Scientist: The target is a DUF6802 domain-containing protein from Rhodococcus, with the sequence MATMDSPLLPELDPESFGHGSGPVALTDLTHDIDGDGVLDTQTFVVGDSTVVASDMDGDGDADHLTMFDSSGGFESWEFQRHDDGTETWTRTDEGNLSGL

The starting nanobody, numbered sequentially along its chain, is QVQLVESGGGSVQAGGSLRLSCAASGSISSILRMAWFRQAPGKGREGVAVIFSTGLSYDAVKGRFTISQDNAKNTLYLQMNSLKPEDTAMYYCAADHNFYNVRSLLRPEGYAYWGQGTQVTVSS

Here is the predicted structure of the unmutated complex.
Amino acid sequence: MATMDSPLLPELDPESFGHGSGPVALTDLTHDIDGDGVLDTQTFVVGDSTVVASDMDGDGDADHLTMFDSSGGFESWEFQRHDDGTETWTRTDEGNLSGL
Amino acid sequence: QVQLVESGGGSVQAGGSLRLSCAASGSISSILRMAWFRQAPGKGREGVAVIFSTGLSYDAVKGRFTISQDNAKNTLYLQMNSLKPEDTAMYYCAADHNFYNVRSLLRPEGYAYWGQGTQVTVSS
């Protein structure tokens, strides 16, 4: 019997995520990180990673996300839609919490 | 508007244990993360542990301190084991609704809400 994926979690594979990954649709916004009264941020677990992802322009897709692994490693990424219609992720930070 | 009140500090001999508590009240349902900081005399505040609402936690004092939370009681804990004199400090509870920069997770500038602190003194 095929298992059903949960529709309540964003589709994201932390091990393969990178520059060419597509938009990450957020499925359940739970936090308001800019304090404007509109929920913008979802936190979720996928595999061994915790993801904090934010939709700041309200289009339903994450504009920024940070992934943490179980060892304290982290990466932060920003999503851009370019004038030529291409969509890319840019890594804006990386490291390990133990070195901070 | 979040109010944080620490308790559980005191004096203990080296090698001993203490558990600090931080009671949270106010607008607490949207807290994204909480942390423990400490400040020794003449030093800046330094982060010792952080926990996210997802349950992910990080302890900077490896193997000796453990952050945890009890959502039913709205209480954050710091279990401190194998205490050493260098752990002597004022310990603070902190909380924030926001997350913009991972590098601020263990820095005091990353937190909007603070308790008044509880003193821990470890004698040799």
């Amino acid at each position: 019997m095929a298992t059903m994926d949960s529709p309540l979690l964003p589709e994201l594979d932390p091990e393969s995520f990178g520059h060419g990954s597509g938009p990450v649709a957020l499925t359940d916004l739970t936090h308001d990180i800019d304090g404007d009264g509109v929920l913008d941020t979802q936190t979720f677990v996928v595999g061994d990673s915790t993801v904090v992802a934010s939709d700041m322009d309200g289009d339903g897709d994450a504009d920024h996300l940070t992934m943490f692994d179980s060892s304290g490693g982290f990466e932060s990424w920003e999503f851009q839609r370019h004038d030529d219609g291409t969509e890319t992720w840019t890594r804006t930070d990386e490291g390990n919490l133990s070195g901070l | 508007q979040v109010q944080l009140v620490e308790s559980g500090g005191g004096s203990v001999q080296a090698g001993g244990s203490l558990r600090l508590s931080c009671a949270a009240s106010g607008s607490i349902s949207s807290i994204l993360r909480m942390a423990w900081f400490r400040q020794a005399p003449g030093k800046g505040r330094e982060g010792v542990a952080v926990i996210f609402s997802t349950g992910l936690s990080y302890d900077a004092v490896k193997g000796r301190f453990t952050i945890s939370q009890d959502n039913a009681k709205n209480t954050l804990y710091l279990q401190m084991n194998s205490l050493k004199p260098e752990d002597t400090a004022m310990y603070y509870c902190a909380a924030d609704h926001n997350f913009y920069n991972v590098r601020s997770l263990l820095r005091p500038e990353g937190y909007a809400y603070w308790g008044q602190g509880t003193q821990v003194t470890v004698s040799s």

The complexes are computer models, so every structure and binding outcome here is predicted rather than measured.

What does Asn98→Ser do in the binder's CDR3?

Colleague: Predicted affinity is higher. Both asparagine and serine rest against the target's Ile33, so the contacts don't explain the gain, though a smaller side chain may fit more easily. This variant becomes the parent sequence.

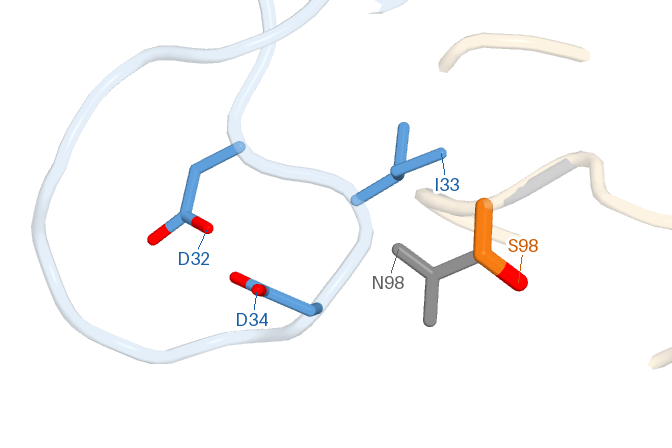
Asn98→Ser beside target Asp32, Ile33 and Asp34, with the old side chain in gray, the new one in orange and the target's residues in blue. Only one of the repeated predictions is pictured each time, with dashes for its possible hydrogen bonds; the text follows the consensus of the predictions, so the two can differ.

Scientist: What about Leu32→Ser, in CDR1?

Colleague: It ranks far worse. Leucine lies against the target's His31 and Thr43, while serine makes no lasting contact. Binder Ser98 and Tyr100 also let go of target Ile33. Contacts appear elsewhere, but they apparently can't replace leucine's nonpolar bulk, and leucine stays.

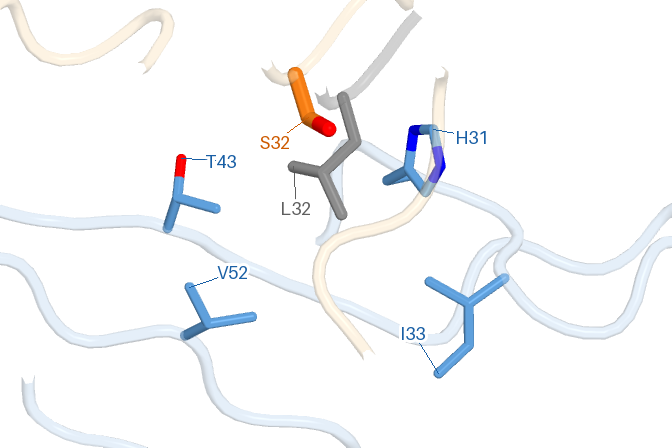
Leu32→Ser with target His31, Ile33, Thr43 and Val52.

Scientist: And Ser30→Tyr, in the same loop?

Colleague: The ranking is about the same. Serine only grazes the target's His31, whereas tyrosine reaches target Leu39. That contact seems to add little, so it isn't carried forward.

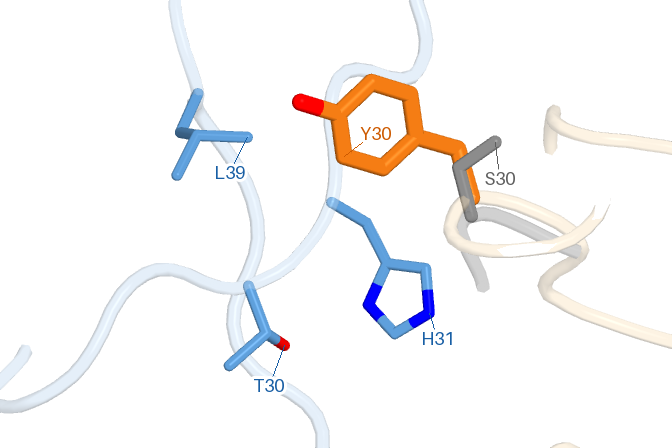
Ser30→Tyr with target Thr30, His31 and Leu39.

Scientist: How does Leu56→Trp fare in CDR2?

Colleague: The modelled interaction gets much stronger. Tryptophan keeps leucine's contacts with target Thr50 and Phe68, extends to Leu97 and forms a hydrogen bond with the backbone of Asp69. Its broad ring and NH group plausibly suit a nonpolar patch with a backbone oxygen at its edge. Binder Val102 also gains contact with target Leu97, although binder Arg103 loses a hydrogen bond to the target's Glu94 backbone. Trp56 joins the parent sequence.

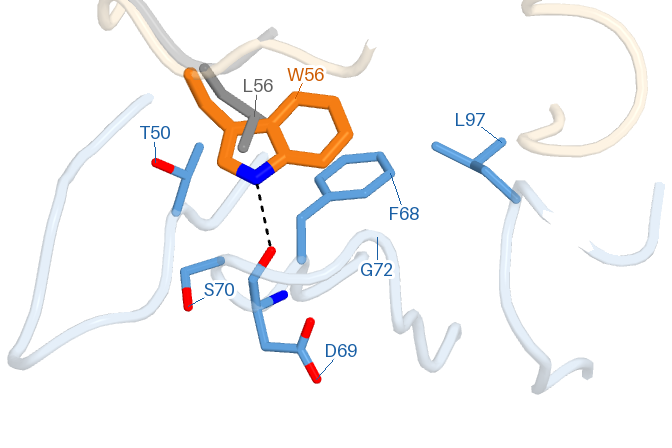
Leu56→Trp with target Thr50, Phe68, Asp69 and Leu97.

Scientist: What happens with Phe52→Leu + His97→Arg, in CDR2 and CDR3?

Colleague: The pair ranks better. At binder position 52, leucine keeps the contact with target Phe68 but gives up target Val52. Arginine, like histidine, only brushes target Ile33, and now Asp32 too. Binder Leu32 rests on target Thr43, Ser53 gains a hydrogen bond to that threonine, and Thr54 meets target Phe44. CDR2 may be settling more closely, but neither substitution can be credited alone. Both enter the parent sequence.

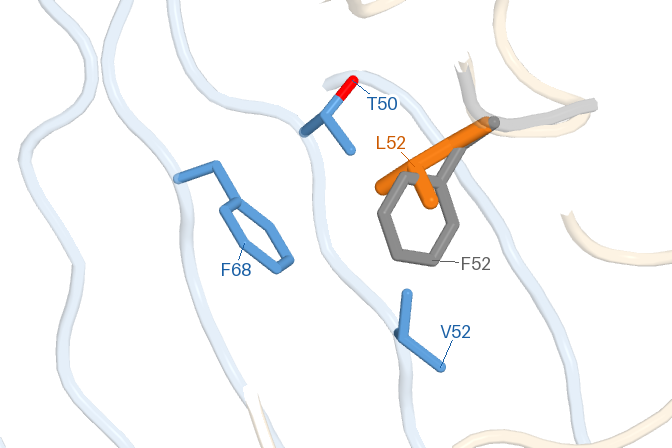
Phe52→Leu with target Thr50, Val52 and Phe68.

Scientist: What does Ser30→Lys do in CDR1?

Colleague: Predicted affinity hardly moves. Serine skims the target's Thr30 and His31, while lysine forms a hydrogen bond with the Thr30 backbone. At the rim of an interface, water may serve as an equally good partner. Serine stays.

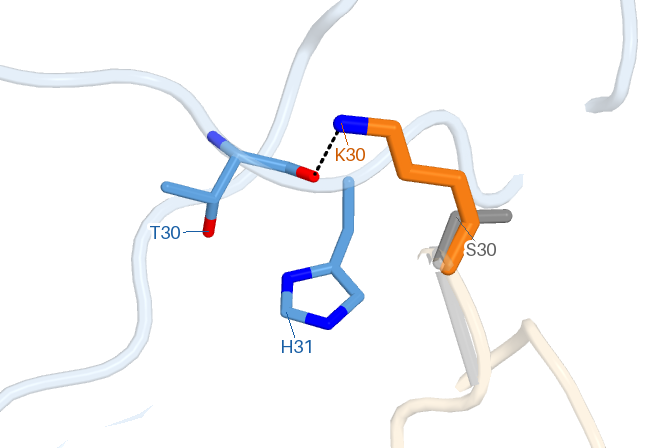
Ser30→Lys with target Thr30 and His31.

Scientist: And Tyr58→Gly, in CDR2?

Colleague: That weakens the modelled interaction. Tyrosine covers the target's Gly72, Leu97 and Ser98 and has a hydrogen bond to that serine's backbone. Glycine retains only a faint touch on target Leu97, which also loses binder Val102. The ring probably helps enclose that leucine, and the parent sequence keeps it.

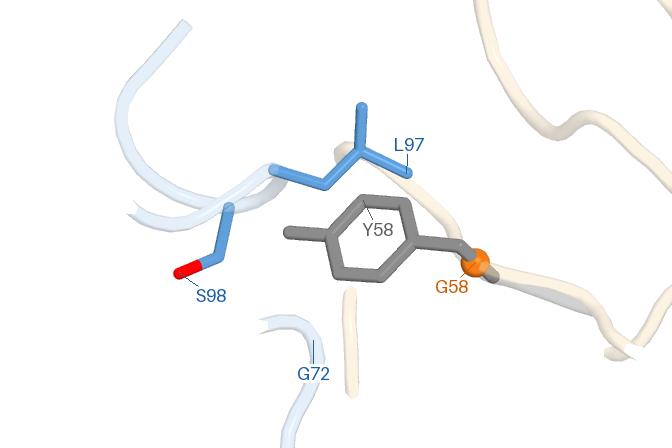
Tyr58→Gly with target Gly72, Leu97 and Ser98.

Scientist: How about Leu32→Trp, in CDR1?

Colleague: Predicted affinity is much lower. Tryptophan still meets the target's His31 but misses Thr43. Binder Ser53 and Thr54 lose their hydrogen bonds to target Thr43 and Thr50, and Thr54 leaves target Phe44. Since serine also fares badly here, the site seems to call for leucine's particular size and shape. Leucine remains.

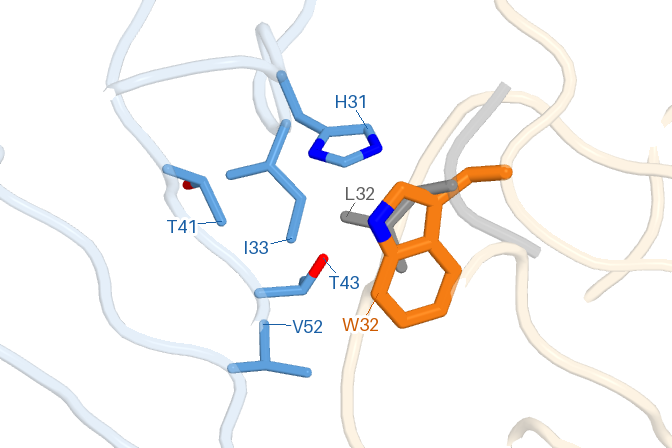
Leu32→Trp with target His31, Thr43 and neighbouring residues.

Scientist: What comes of Ser30→His?

Colleague: It ranks level with the parent sequence and isn't adopted. Histidine brushes target His31 and Asp32, much as serine brushes Thr30 and His31. Binder Arg97 gains contacts with the target's Asp32 backbone, Ile33 and Gly35, while binder Thr54 loses its hydrogen bond to target Thr50. Position 30 appears tolerant of quite different side chains.

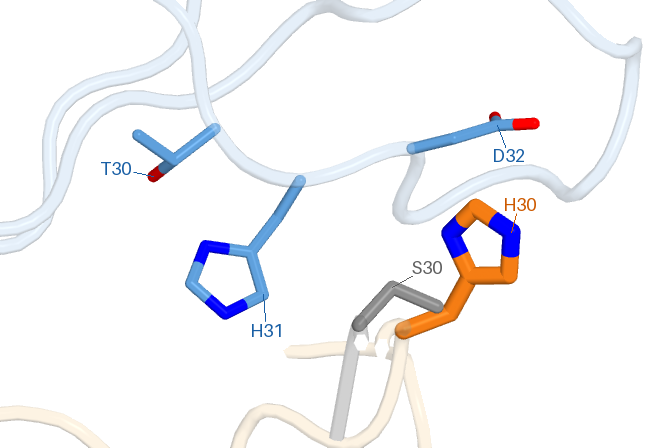
Ser30→His with target Thr30, His31 and Asp32.

Scientist: And Ser53→Ala, in CDR2?

Colleague: The modelled interaction is essentially unchanged. Without the hydroxyl, the hydrogen bond to target Thr43 goes, and alanine sits only loosely by Thr43 and His31. The bond from binder Thr54 to target Thr50 goes too, while the backbone of binder Ile31 gains one to target His31. Serine's bond looks dispensable, but the parent sequence stands.

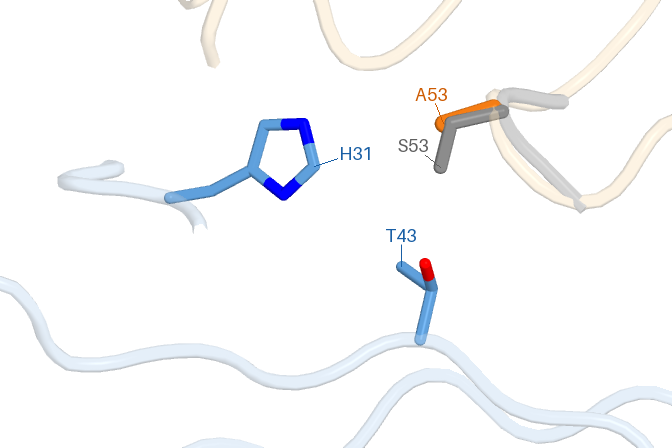
Ser53→Ala with target His31 and Thr43.

Scientist: What does Phe99→Asp do in CDR3?

Colleague: It ranks far below the parent sequence and is dropped. Phenylalanine spans the target's Val52, Thr66 and Phe68, whereas aspartate leaves them and just grazes Ile33. Binder Leu32 and Ser98 also lose target Thr43 and Ile33, respectively. A short, charged side chain is probably a poor match for this largely nonpolar strand surface.

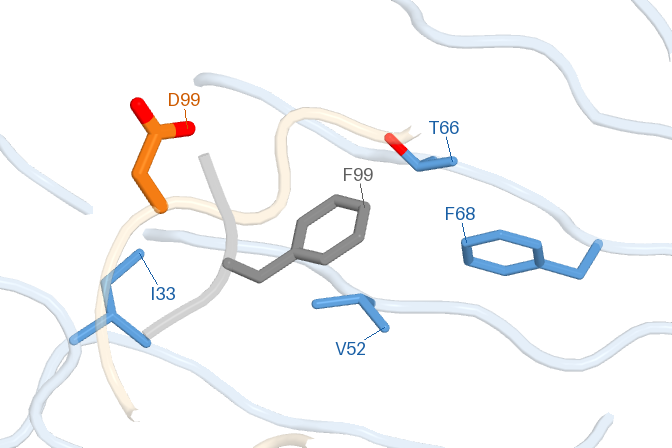
Phe99→Asp with target Ile33, Val52, Thr66 and Phe68.

Scientist: What about Leu32→Lys, in CDR1?

Colleague: The modelled interaction gets much weaker. The binder shifts on the target, and lysine trades leucine's contacts with target His31 and Thr43 for Ile33 and a hydrogen bond to the Asp32 backbone. Binder Leu52, Ser53 and Thr54 part from target Phe68, Thr43 and Phe44, respectively. Like serine and tryptophan, lysine misses Thr43, suggesting that leucine's fit there helps seat the binder. Leucine is kept.

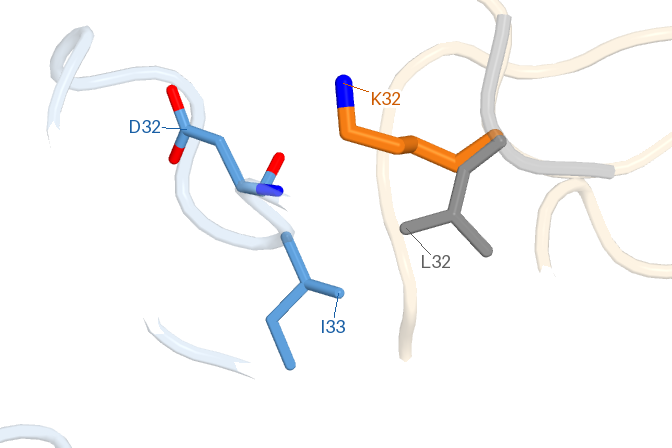
Leu32→Lys with target Asp32 and Ile33, the old binder overlaid on the new pose.

Scientist: How does Val102→Ile fare in CDR3?

Colleague: Predicted affinity falls sharply. Both side chains touch the target's Phe68, Phe74 and Leu97, so the contacts offer no explanation. The site may be too snug for an extra carbon. Valine stays.

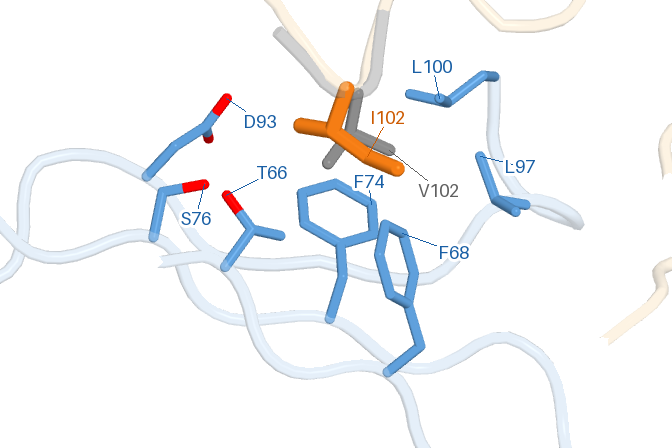
Val102→Ile with target Phe68, Phe74, Leu97 and neighbouring residues.

Scientist: And Phe99→Val, in the same loop?

Colleague: It ranks worse. Valine holds on to target Val52 and Phe68 but falls short of Thr66. Binder Leu32 and Ser53 lose target Thr43, and Thr54 loses target Phe44, though binder Arg97 and Arg103 gain contacts. The penalty is smaller than with aspartate, which suggests that both nonpolar character and reach matter. Phenylalanine remains.

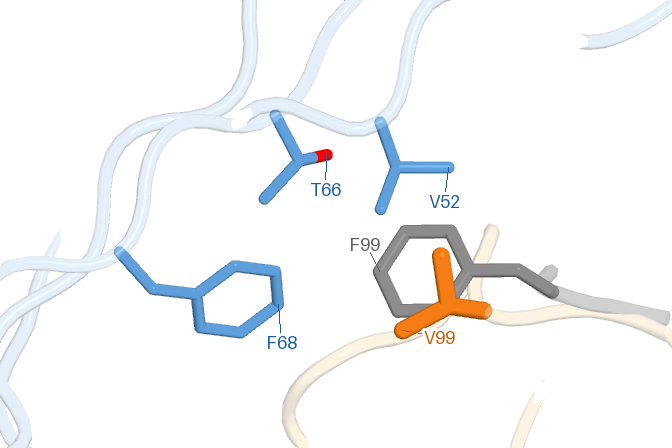
Phe99→Val with target Val52, Thr66 and Phe68.

Scientist: What happens with Tyr58→Ser + Val102→Tyr, in CDR2 and CDR3?

Colleague: Together they rank far worse. The model can't place this binder reliably, so its new contacts are unknown. The pair removes the ring over target Leu97 and Ser98 and adds bulk where valine meets target Phe68, Phe74 and Leu97. Either could hurt, given the earlier variants at these positions, but their effects can't be separated. Neither is kept.

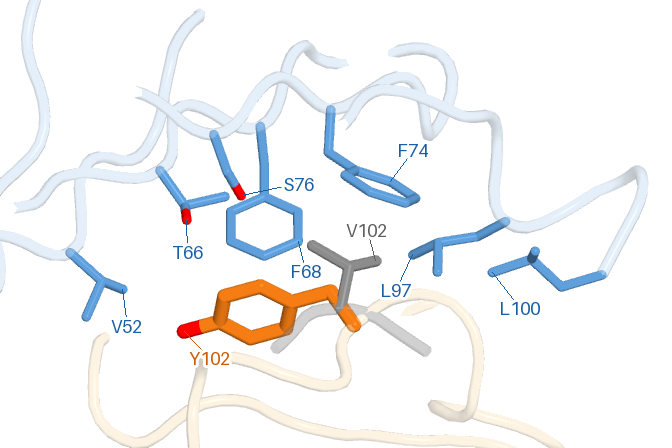
Val102→Tyr with target Phe68, Phe74, Leu97 and neighbouring residues.

Scientist: What does Ser98→His do in the binder's CDR3?

Colleague: It lowers predicted affinity a great deal. Histidine keeps serine's contact with target Ile33, adds a hydrogen bond to its backbone and reaches Asp34, so the loss isn't evident from the contacts. Serine outranks both asparagine and histidine, hinting that there is little room beside this target loop. Serine stays.

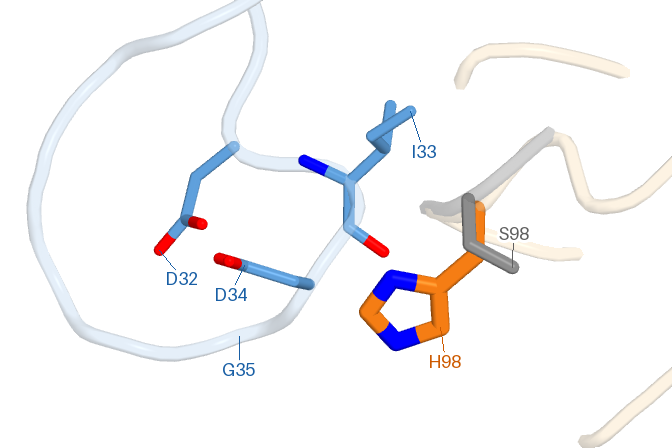
Ser98→His with target Asp32, Ile33, Asp34 and Gly35.

Scientist: Which design is best overall?

Colleague: The one carrying Phe52→Leu + Leu56→Trp + His97→Arg + Asn98→Ser. It ranks far better than the starting nanobody, and its interface is modelled with confidence.

Its sequence is QVQLVESGGGSVQAGGSLRLSCAASGSISSILRMAWFRQAPGKGREGVAVILSTGWSYDAVKGRFTISQDNAKNTLYLQMNSLKPEDTAMYYCAADRSFYNVRSLLRPEGYAYWGQGTQVTVSS

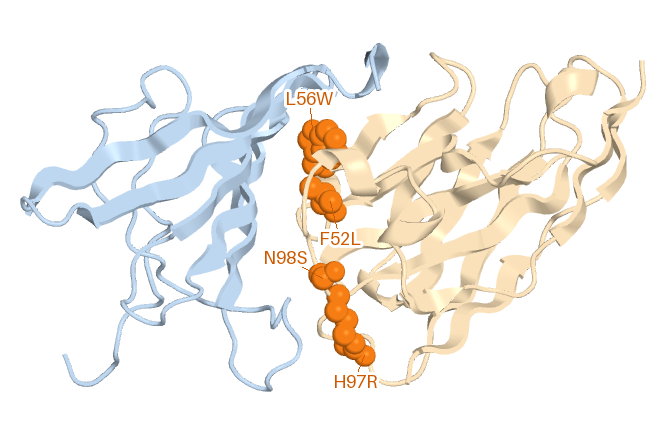
The whole final complex, with the target in pale blue, the binder in pale orange and the side chains that differ from the start as orange spheres.

Scientist: So what does this target want from a binder?

Colleague: The predictions favor well-fitted nonpolar cover over the target's Phe68 and Leu97 and their neighbours. On the binder, that means tryptophan at 56, with its hydrogen bond to the target backbone, tyrosine at 58, phenylalanine at 99 and a compact valine at 102. They also favor leucine at binder position 32, against target His31 and Thr43, and a small serine at 98, beside target Ile33.

Binder Leu52 and Arg97 are supported only as a pair. Binder Thr54 lies across the target's strands and Arg103 forms a salt bridge with target Asp93, but neither is varied, so their worth is uncertain. Binder position 30 is tolerant, and 53 accepts alanine.

The predictions argue against stripping the rings from binder positions 58 and 99, enlarging 98 or 102, and putting a tiny, bulky or charged side chain at 32. An added contact or hydrogen bond alone is no promise of higher predicted affinity.